# Designing a minibinder against YceD

The target is the large ribosomal RNA subunit accumulation protein YceD, from Gammaproteobacteria.

Target sequence: MSYEQLPKKIDPIKFVTLETSLSGTINLEDMTRLSACIEGGDPLVSADLKFYRSRQGFRIIEGSCRAQVNLLCQRCLEPTAVPLEAKIALVIVSDDERAKKLPKQYDALILQETPISLAEMVEEELLLCLPSVPRHSDEQCNASMSDYEDSEAVEVTKPNPFDVLSTLKKE

Starting binder sequence: RYFYEFDYLGFTVTVYRRRRGGSIYYFLFIYAKKDGKKSFVRFFRVESDDEAAAILRALNYIDALLQ

Backbone model:
Amino acid sequence: MSYEQLPKKIDPIKFVTLETSLSGTINLEDMTRLSACIEGGDPLVSADLKFYRSRQGFRIIEGSCRAQVNLLCQRCLEPTAVPLEAKIALVIVSDDERAKKLPKQYDALILQETPISLAEMVEEELLLCLPSVPRHSDEQCNASMSDYEDSEAVEVTKPNPFDVLSTLKKE
Amino acid sequence: RYFYEFDYLGFTVTVYRRRRGGSIYYFLFIYAKKDGKKSFVRFFRVESDDEAAAILRALNYIDALLQ
């Protein structure tokens, strides 16, 4: 199975008008917020999206995306593979006031300008899927490394911030 | 789509808000500046309908780093 690499920028309104379907891959490295939060992963994120207008006139983006990322297990501090699958069901709206009025089954995409980054749009759906406390299952966790539970740590921790702090001087 | 950022004690906090399934989630990205570049420090996803309470999570984290 192979997928074409999807465009980096899209015009969602134009895609709705054309009833576009996208099926392919997005580079994980283009998802800079998600990439900062993980310990690497499969460099290709797969996505299947349809752009259409509902009978009620809503402009809809619907589909799914799948990523394979590595997160630090919060029990043993070794990487654990975490599959992410986001179900995407977005209604394109122009502002937050219209987003507030949508029925609960819909999520809003607030579109202020076009074109937009496809990677950034999909990235936000994946950020909602990140586990709060990533862990191996008990069977998969290295028991020799894990005598403690540290569930109060942040969702993802990066290198020691004190090295960075030594250079800051203003607020 | 809701986005803003602010500086706090030498860090930049970038804030996004998402509505999903009747809930409100805040994405809080914390960066430190070094030589004109931002370096990622921490990410929080906080479910809250009180924006100030959600942001306080990031501010408390930064306060604790500076102890």
């Amino acid at each position: 199975m192979s997928y074409e690499q999807l465009p980096k920028k899209i015009d969602p309104i134009k895609f709705v008008t054309l009833e576009t379907s996208l099926s392919g891959t997005i580079n994980l490295e283009d998802m800079t917020r998600l990439s900062a939060c993980i310990e690497g992963g499969d460099p290709l994120v797969s996505a299947d999206l349809k752009f259409y207008r509902s009978r009620q006139g809503f402009r809809i983006i619907e589909g799914s995306c799948r990523a394979q990322v590595n997160l630090l297990c919060q029990r043993c501090l070794e990487p654990t593979a975490v599959p992410l699958e986001a179900k995407i069901a977005l209604v394109i709206v122009s502002d937050d006031e219209r987003a507030k009025k949508l029925p609960k089954q819909y999520d809003a995409l607030i579109l202020q300008e076009t074109p937009i980054s496809l990677a950034e749009m999909v990235e936000e759906e994946l950020l909602l899927c990140l586990p709060s406390v990533p862990r191996h299952s008990d069977e998969q966790c290295n028991a020799s490394m894990s005598d403690y539970e540290d569930s109060e740590a942040v969702e993802v921790t990066k290198p020691n911030p004190f090295d960075v702090l030594s250079t800051l001087k203003k607020e | 789509r809701y986005f803003y950022e602010f500086d706090y004690l030498g860090f930049t906090v970038t804030v996004y808000r998402r509505r999903r399934g009747g809930s409100i989630y805040y994405f809080l990205f914390i960066y430190a500046k070094k030589d004109g570049k931002k370096s990622f420090v921490r990410f929080f996803r906080v479910e809250s309908d009180d924006e100030a309470a959600a942001i306080l999570r990031a501010l408390n984290y930064i306060d604790a780093l500076l102890q």

Every structure and binding outcome here is computed, and none has been measured.

## The binder's N-terminus and sheet face

Q: What happens to predicted binding with lysine in place of Arg1 and arginine in place of Glu47?

A: It likely goes up, so this mutant becomes the reference, the best design so far and the basis for further mutations. Position 1 gives up its contact with target Ile110 and its salt bridge to Glu124, while neither residue at 47 holds a lasting contact. The binder repositions, and its Arg20 gains a hydrogen bond to the backbone of target Ala108. The mutated residues' own contacts do not explain the gain.

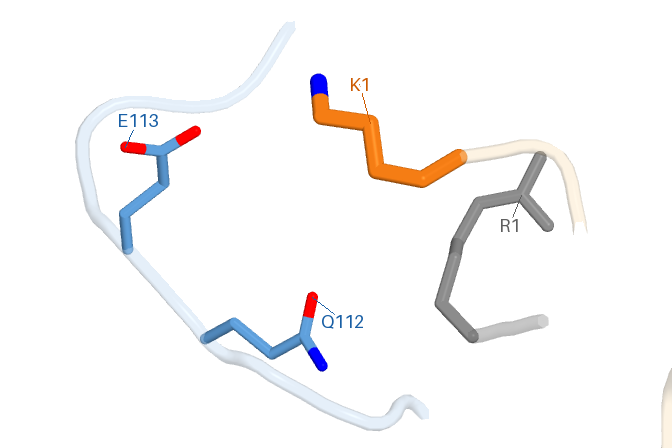
Lysine in place of Arg1 near target Gln112 and Glu113, with the old binder laid onto the new pose; close-ups show old side chains in gray, new ones in orange and target residues in blue. Each close-up shows one of several predicted models, with close polar atoms joined by dashes; the discussion ignores those that don't recur across predictions.

Q: Is predicted binding preserved, improved or reduced with phenylalanine in place of Tyr16, lysine in place of Arg17, histidine in place of Phe29 and serine in place of Lys34?

A: Reduced. The binder shifts, and although positions 16 and 29 still meet target Arg33, the more polar His29 loses target Leu127. Lys17 keeps its charge but drops the salt bridge to target Asp96. Either loss could matter; position 34 stays clear of the target.

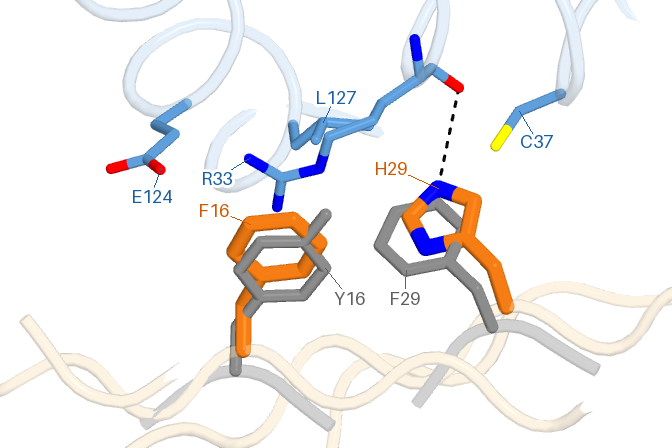
Histidine in place of Phe29 and phenylalanine in place of Tyr16, with target Arg33 and Leu127.

Q: Is predicted binding enhanced by tyrosine in place of Phe29, leucine in place of Arg45, and glycine in place of both Val46 and Leu65?

A: No, it is greatly diminished, and no reliable complex emerges. In the reference, Arg45 hydrogen-bonds to the backbone of target Leu127, Leu128 and Leu130, which a leucine side chain cannot do. Glycine also removes the side chain at 65 that met target Leu165, and may loosen the binder's strand and helix.

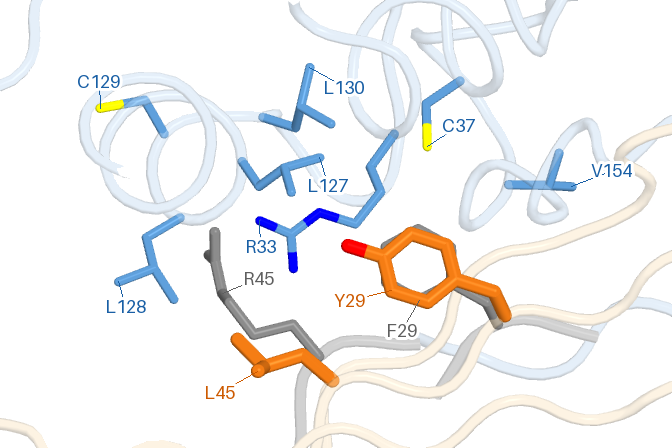
Leucine in place of Arg45 and tyrosine in place of Phe29, with target Arg33, Leu127, Leu128 and Leu130.

Q: Would tyrosine in place of both Arg17 and Phe27, glutamate in place of Phe44 and lysine in place of Arg47 be a gain or a loss for predicted binding?

A: A large loss. Tyr17 only grazes target Asp96, where arginine made a salt bridge. Phe27 lay across target Glu124, Leu127 and Leu128, but in the shifted complex Tyr27 keeps only Leu128. Glu44 loses contact with target Glu155, plausibly because like charges repel.

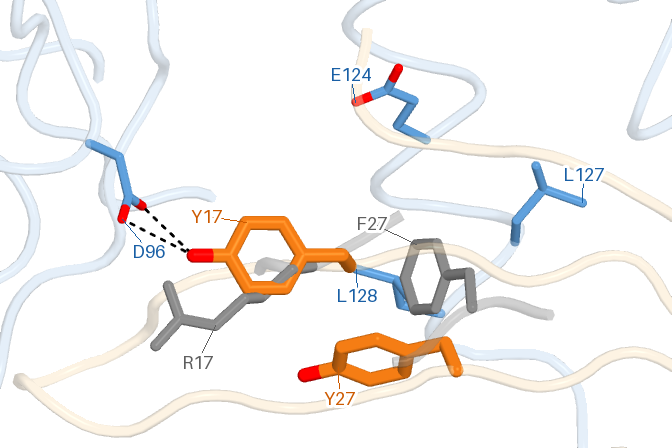
Tyrosine in place of Phe27 and Arg17, with target Asp96, Glu124, Leu127 and Leu128.

Q: What happens to predicted binding with glutamate in place of Tyr16 and leucine in place of Phe29?

A: It likely drops sharply, leaving the binder's placement uncertain. Both original rings rest against target Arg33. Glutamate could in principle pair with that arginine, but the result suggests that the flat aromatic surfaces serve better here.

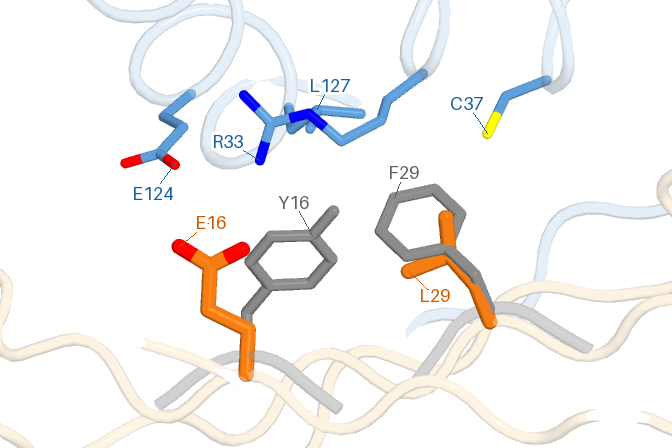
Leucine in place of Phe29 and glutamate in place of Tyr16, laid onto the earlier design's pose, with target Arg33 and Leu127.

## The binder's fourth strand

Q: Is predicted binding preserved, improved or reduced with proline in place of Arg42 and isoleucine in place of Val46?

A: Reduced. Arg42 formed a salt bridge with target Glu155 and a hydrogen bond with Thr157; in the rearranged complex, Pro42 merely brushes target Gln74 and Ser132. Proline lacks a backbone NH and fits strands poorly, so it may distort this edge of the sheet. Position 46 remains out of contact.

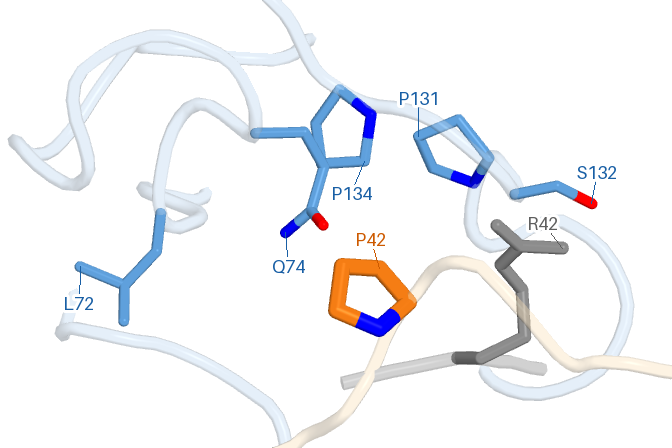
Proline in place of Arg42 near target Gln74 and Ser132, with the old binder laid onto the new pose.

Q: Is predicted binding enhanced by leucine in place of Gly10, tryptophan in place of Phe40 and valine in place of Phe44?

A: No, it is strongly diminished. Phe40 touched target Ala36, Cys37 and Lys158, whereas the bulkier Trp40 retains only Cys37. Val44 loses target Glu155, and the displaced binder gives up Arg17's salt bridge to target Asp96. Position 10 makes no lasting contact, though replacing a loop glycine could strain the fold.

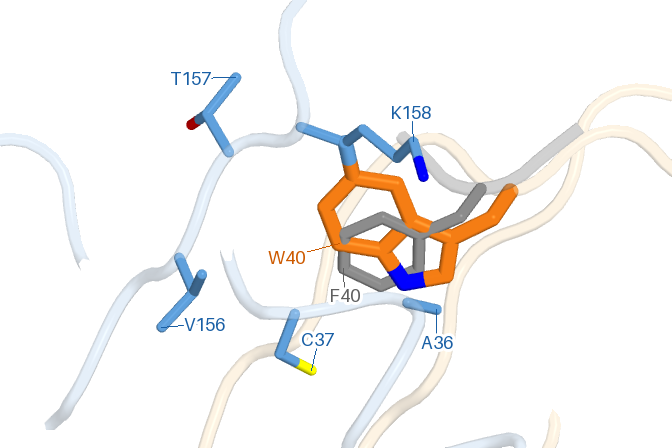
Tryptophan in place of Phe40, with target Ala36, Cys37 and Lys158.

Q: Would aspartate in place of Arg19 and methionine in place of both Phe44 and Arg45 be a gain or a loss for predicted binding?

A: A large loss, with no trustworthy bound arrangement. Aspartate puts a negative charge where arginine paired with target Asp96, and the ring at 44 that met target Glu155 disappears. Methionine, like leucine earlier, cannot supply Arg45's hydrogen bonds to the end of the target helix carrying Leu127 and Leu128.

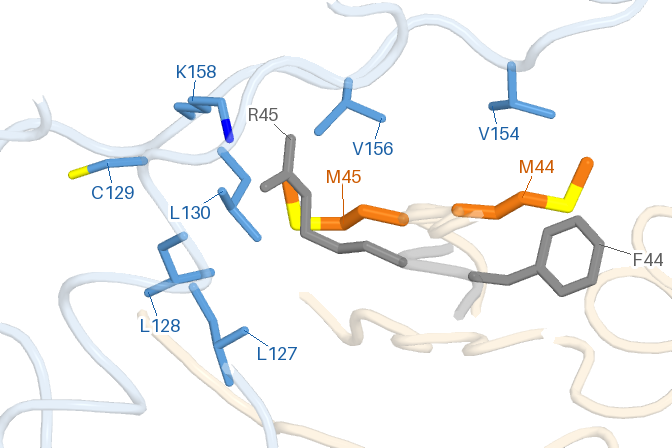
Methionine in place of Arg45 and Phe44, with target Leu127, Leu128, Leu130 and Val154.

## The turn beside the target's Asp107

Q: What happens to predicted binding with alanine in place of Gly21 and valine in place of Tyr61?

A: It likely goes down. Ala21 keeps the backbone hydrogen bond to target Asp107, and Val61, in the binder's helix, loses only a glancing contact with target Pro161. These small differences do not account for the decline.

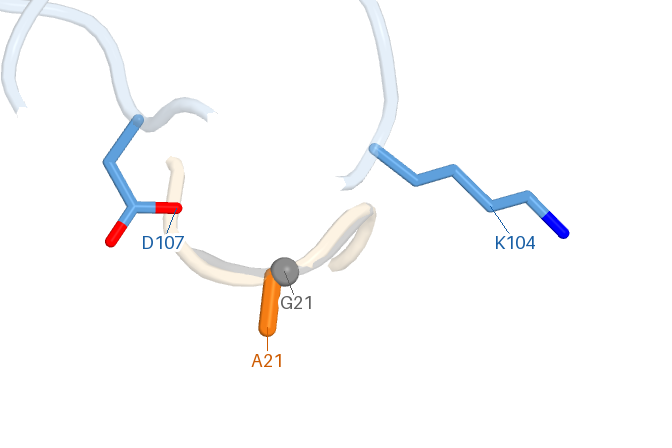
Alanine in place of Gly21, with target Lys104 and Asp107.

Q: Is predicted binding preserved, improved or reduced with tyrosine in place of Arg19, histidine in place of Arg20 and tyrosine in place of Ser39?

A: Improved, making this mutant the reference. Tyr19 trades a salt bridge with target Asp96 for a hydrogen bond and still lies against Ala99 and Lys100, probably relieving repulsion from that lysine. His20 gives up links to target Glu125 and Ala108 but hydrogen-bonds to Asp107 and keeps Leu128. Binder Arg18 now pairs with Asp107 and Glu125, while Tyr39 finds no lasting partner.

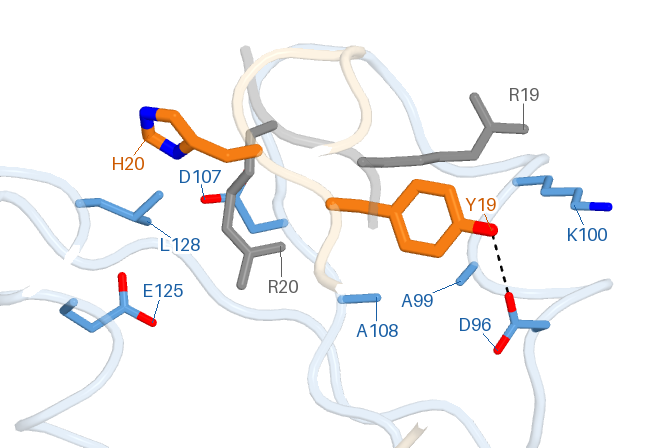
Tyrosine in place of Arg19 and histidine in place of Arg20, with target Asp96, Lys100, Asp107 and Leu128.

Q: Is predicted binding enhanced by arginine in place of Lys1, lysine in place of Gly21, threonine in place of Ser48 and alanine in place of Leu56?

A: No, it is essentially unaltered, and the reference stands. Position 1 exchanges faint contacts around target Ile110 for a spot near the like-charged target Arg33. Lys21 keeps the backbone bond to target Asp107, and positions 48 and 56 stay off the interface.

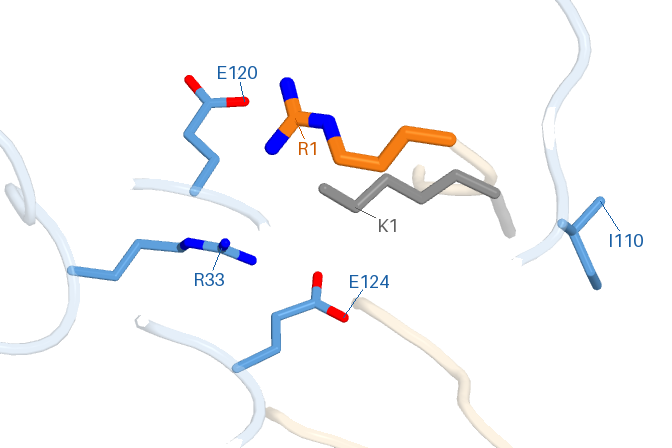
Arginine in place of Lys1, with target Arg33, Ile110 and Glu124.

Q: Would lysine in place of Gly21, alanine in place of Leu56 and phenylalanine in place of Tyr61 be a gain or a loss for predicted binding?

A: Neither, so none is kept. The bond from position 21 to target Asp107 survives again, as expected of a backbone interaction, and positions 56 and 61 do not engage the target. Glycine thus seems dispensable at 21, which hints that valine at 61 contributed to the earlier decline.

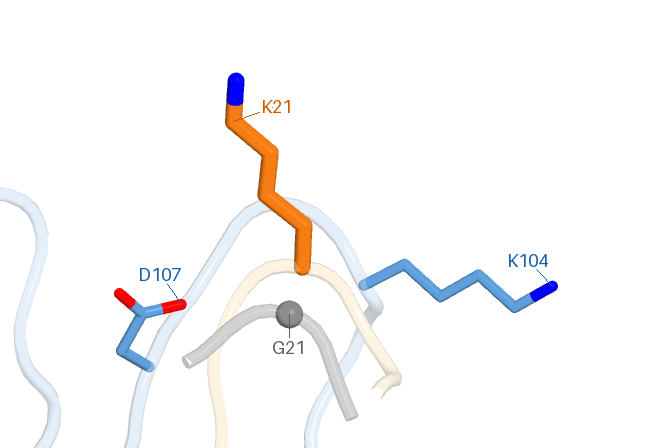
Lysine in place of Gly21, with target Lys104 and Asp107.

## Around the target's Arg33 and Leu128

Q: What happens to predicted binding with tyrosine in place of Lys1, tryptophan in place of Tyr16, phenylalanine in place of Arg18 and aspartate in place of Phe29?

A: It likely falls steeply, and the complex cannot be modelled with confidence. Arg18's salt bridges to target Asp107, Glu124 and Glu125 become impossible. Asp29 puts a charge where a ring met target Arg33, Cys37 and Leu127, and larger aromatics at 1, 16 and 18 may add crowding.

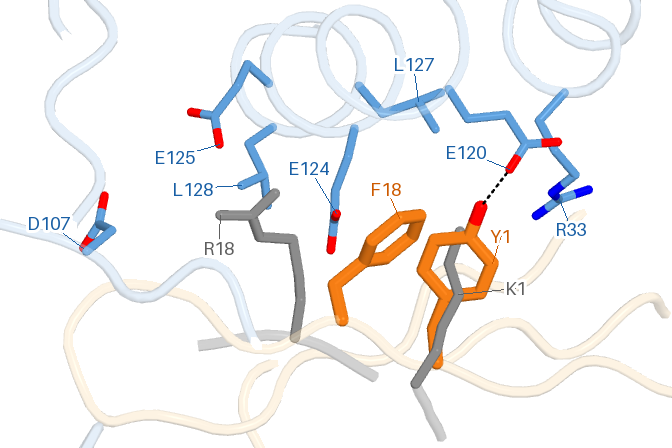
Phenylalanine in place of Arg18 and tyrosine in place of Lys1, with target Asp107, Glu124, Glu125 and Leu128.

Q: Is predicted binding preserved, improved or reduced with glutamate in place of Phe40, tyrosine in place of Phe43, leucine in place of Ile55 and glutamate in place of Asp63?

A: Greatly reduced, with no dependable docking. The two phenylalanines cover a nonpolar patch formed by target Ala36, Cys37, Leu127 and Leu130, where burying a carboxylate or hydroxyl is probably costly. The conservative helix mutations replace residues outside the interface and are less likely causes.

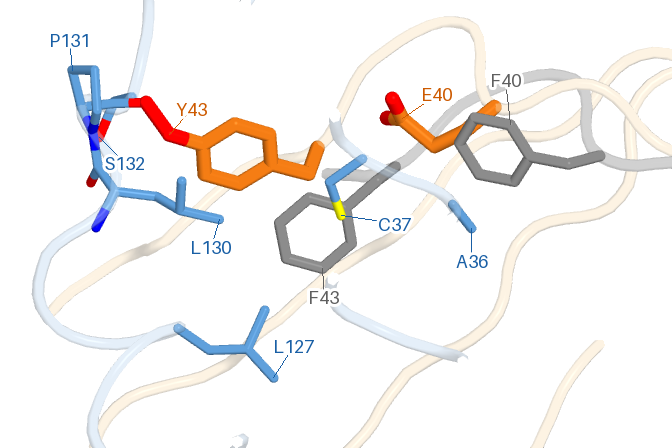
Tyrosine in place of Phe43 and glutamate in place of Phe40, with target Ala36, Cys37, Leu127 and Leu130.

Q: Is predicted binding enhanced by glutamine in place of Tyr16 and aspartate in place of Arg18?

A: No, it is severely diminished, and the binder finds no convincing position. Aspartate brings a negative charge to a site facing target Asp107, Glu124 and Glu125, likely turning attraction into repulsion. Glutamine also removes a ring from target Arg33.

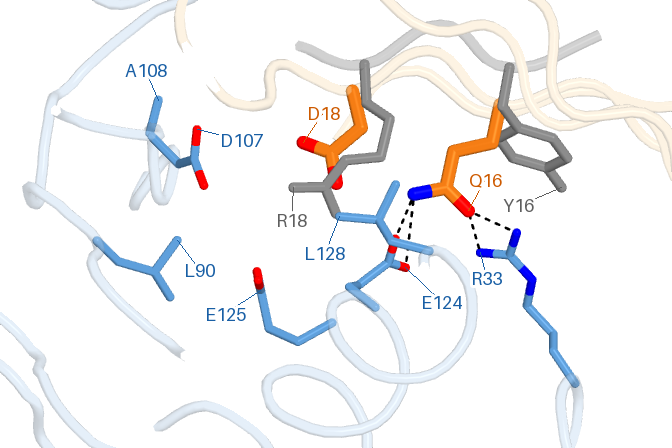
Aspartate in place of Arg18 and glutamine in place of Tyr16, with target Arg33, Asp107, Glu124 and Glu125.

Q: Would arginine in place of Lys1, isoleucine in place of Arg18, valine in place of Tyr39 and alanine in place of Arg42 be a gain or a loss for predicted binding?

A: A gain, and this mutant is the new reference. Ile18 sacrifices arginine's salt bridges but stays against target Leu128. Arg1 now pairs with target Glu124, and the backbones of Arg1 and binder Tyr19 hydrogen-bond to those of target Ile110 and Ala108, respectively. Val39 and Ala42 reach target Val164 and Thr157, where their predecessors had no lasting contact, though binder Phe29 loses target Leu127. Compact side chains may let the strands sit closer, but no single mutation can take the credit.

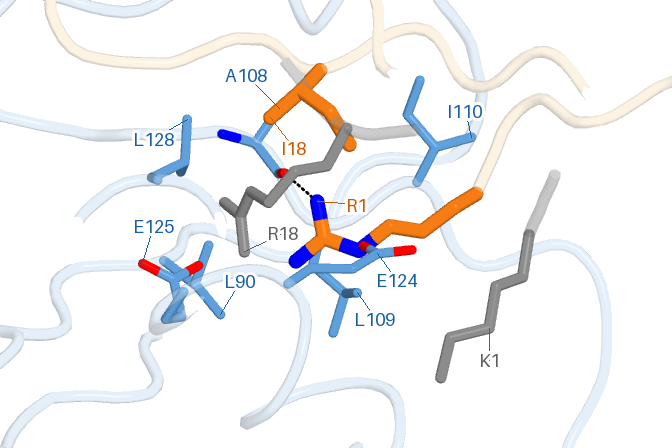
Arginine in place of Lys1 and isoleucine in place of Arg18, with target Ala108, Ile110, Glu124 and Leu128.

Q: What happens to predicted binding with lysine in place of Arg1, leucine in place of Phe27, tyrosine in place of Phe29 and lysine in place of Leu66?

A: It likely goes down. Lys1 keeps the backbone bond to target Ile110 but loses the salt bridge to Glu124, and Leu27 covers only target Leu127, giving up Glu124 and Leu128. Tyr29's added hydrogen bond to the backbone of target Arg33 apparently does not compensate. Position 66 remains peripheral.

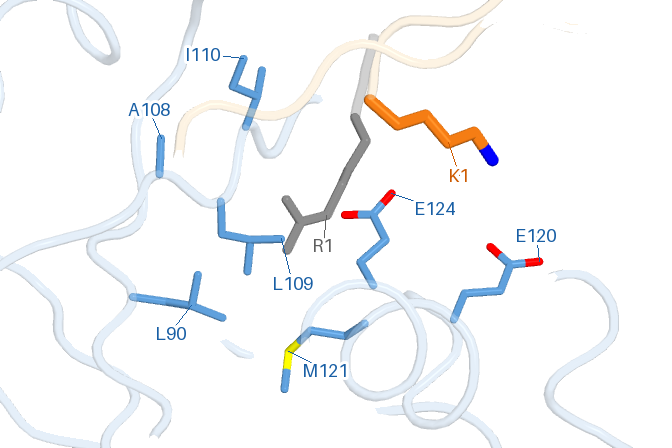
Lysine in place of Arg1, with target Ile110 and Glu124.

Q: Is predicted binding preserved, improved or reduced with arginine in place of Ile18 and leucine in place of both Phe27 and Ala32?

A: Preserved, so the reference is unchanged. Arg18 regains salt bridges to target Glu124 and Glu125, and Leu32 reaches target Leu168. Meanwhile Leu27 only skims target Leu127 and Leu128, and binder Tyr19 loses its backbone bond to target Ala108. The gains and losses may cancel.

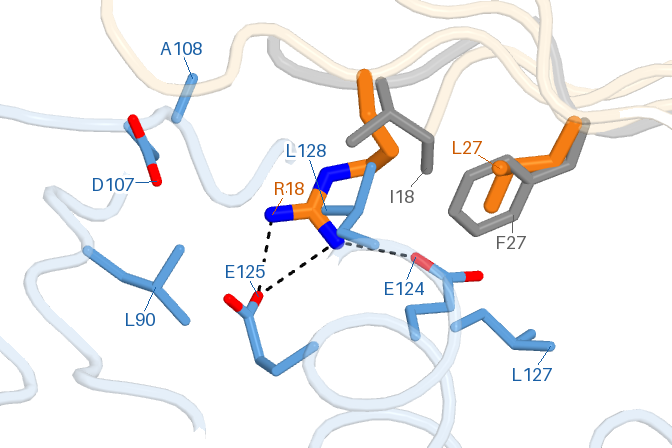
Arginine in place of Ile18 and leucine in place of Phe27, with target Glu124, Glu125, Leu127 and Leu128.

Q: Is predicted binding enhanced by leucine in place of Phe29, tyrosine in place of Phe40 and leucine in place of Phe43?

A: No, it is much diminished. The binder settles differently: Leu29 leaves target Arg33 for Leu127, Tyr40 reaches toward target Leu71 and Pro134, and the backbone at 43 pairs with target Ser132 instead of Val156. Arg1 also loses its bond to target Ile110. Despite the new contacts, the result suggests that these phenylalanines help hold a better alignment.

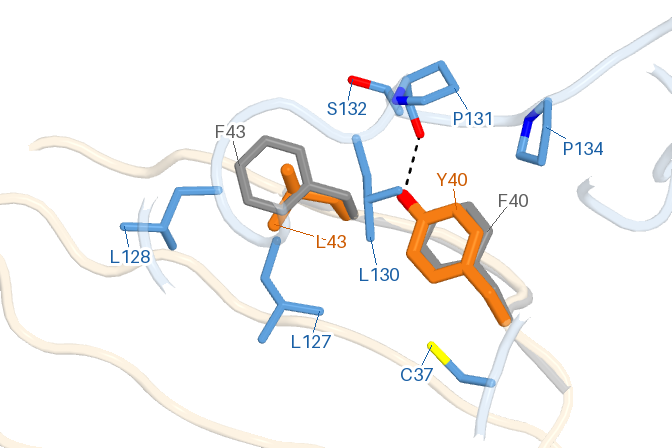
Tyrosine in place of Phe40 and leucine in place of Phe43 near target Cys37, Leu130 and Ser132, with the old binder laid onto the new pose.

## The whole interface

The best design is the reference carrying Arg1, Ile18, Tyr19, His20, Val39, Ala42 and Arg47. It is predicted to bind far better than the starting design, with a confidently modelled interface.

Final binder sequence: RYFYEFDYLGFTVTVYRIYHGGSIYYFLFIYAKKDGKKVFVAFFRVRSDDEAAAILRALNYIDALLQ

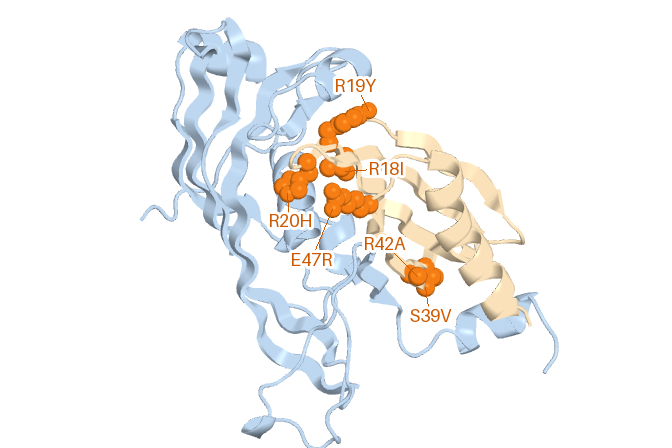
The final complex, with the target in pale blue, the binder in pale orange and side chains that differ from the start as orange spheres.

The predictions favor an aromatic sheet face, although every mutant combines mutations and single positions remain inferences. Binder Phe27, Phe40 and Phe43 cover the nonpolar surface around target Cys37, Leu127, Leu128 and Leu130, while Tyr16 and Phe29 rest against target Arg33. Leucine at 27 is tolerated in one combination, but every mutant altering 16, 29, 40 or 43 fares worse.

Backbone pairing secures the edges. Binder Val41, Phe43, Arg45 and Arg47 run along target residues 152 to 158, and binder Arg1 and Tyr19 pair with target Ile110 and Ala108. Small side chains suit binder positions 39 and 42, while Phe44 meets target Glu155, and Phe11 and Leu65 meet target Leu168 and Leu165.

Among polar contacts, the predictions favor arginine at binder position 45 for the target's helix end, at 17 for target Asp96 and, in the final arrangement, at 1 for target Glu124. Neutral hydrogen-bonding rings at 19 and 20 suit target Asp96 and Asp107, and position 18 accepts isoleucine or arginine. They disfavor acidic residues facing the target's acidic patches, polar groups on its nonpolar surface, and proline in the binder's pairing strand.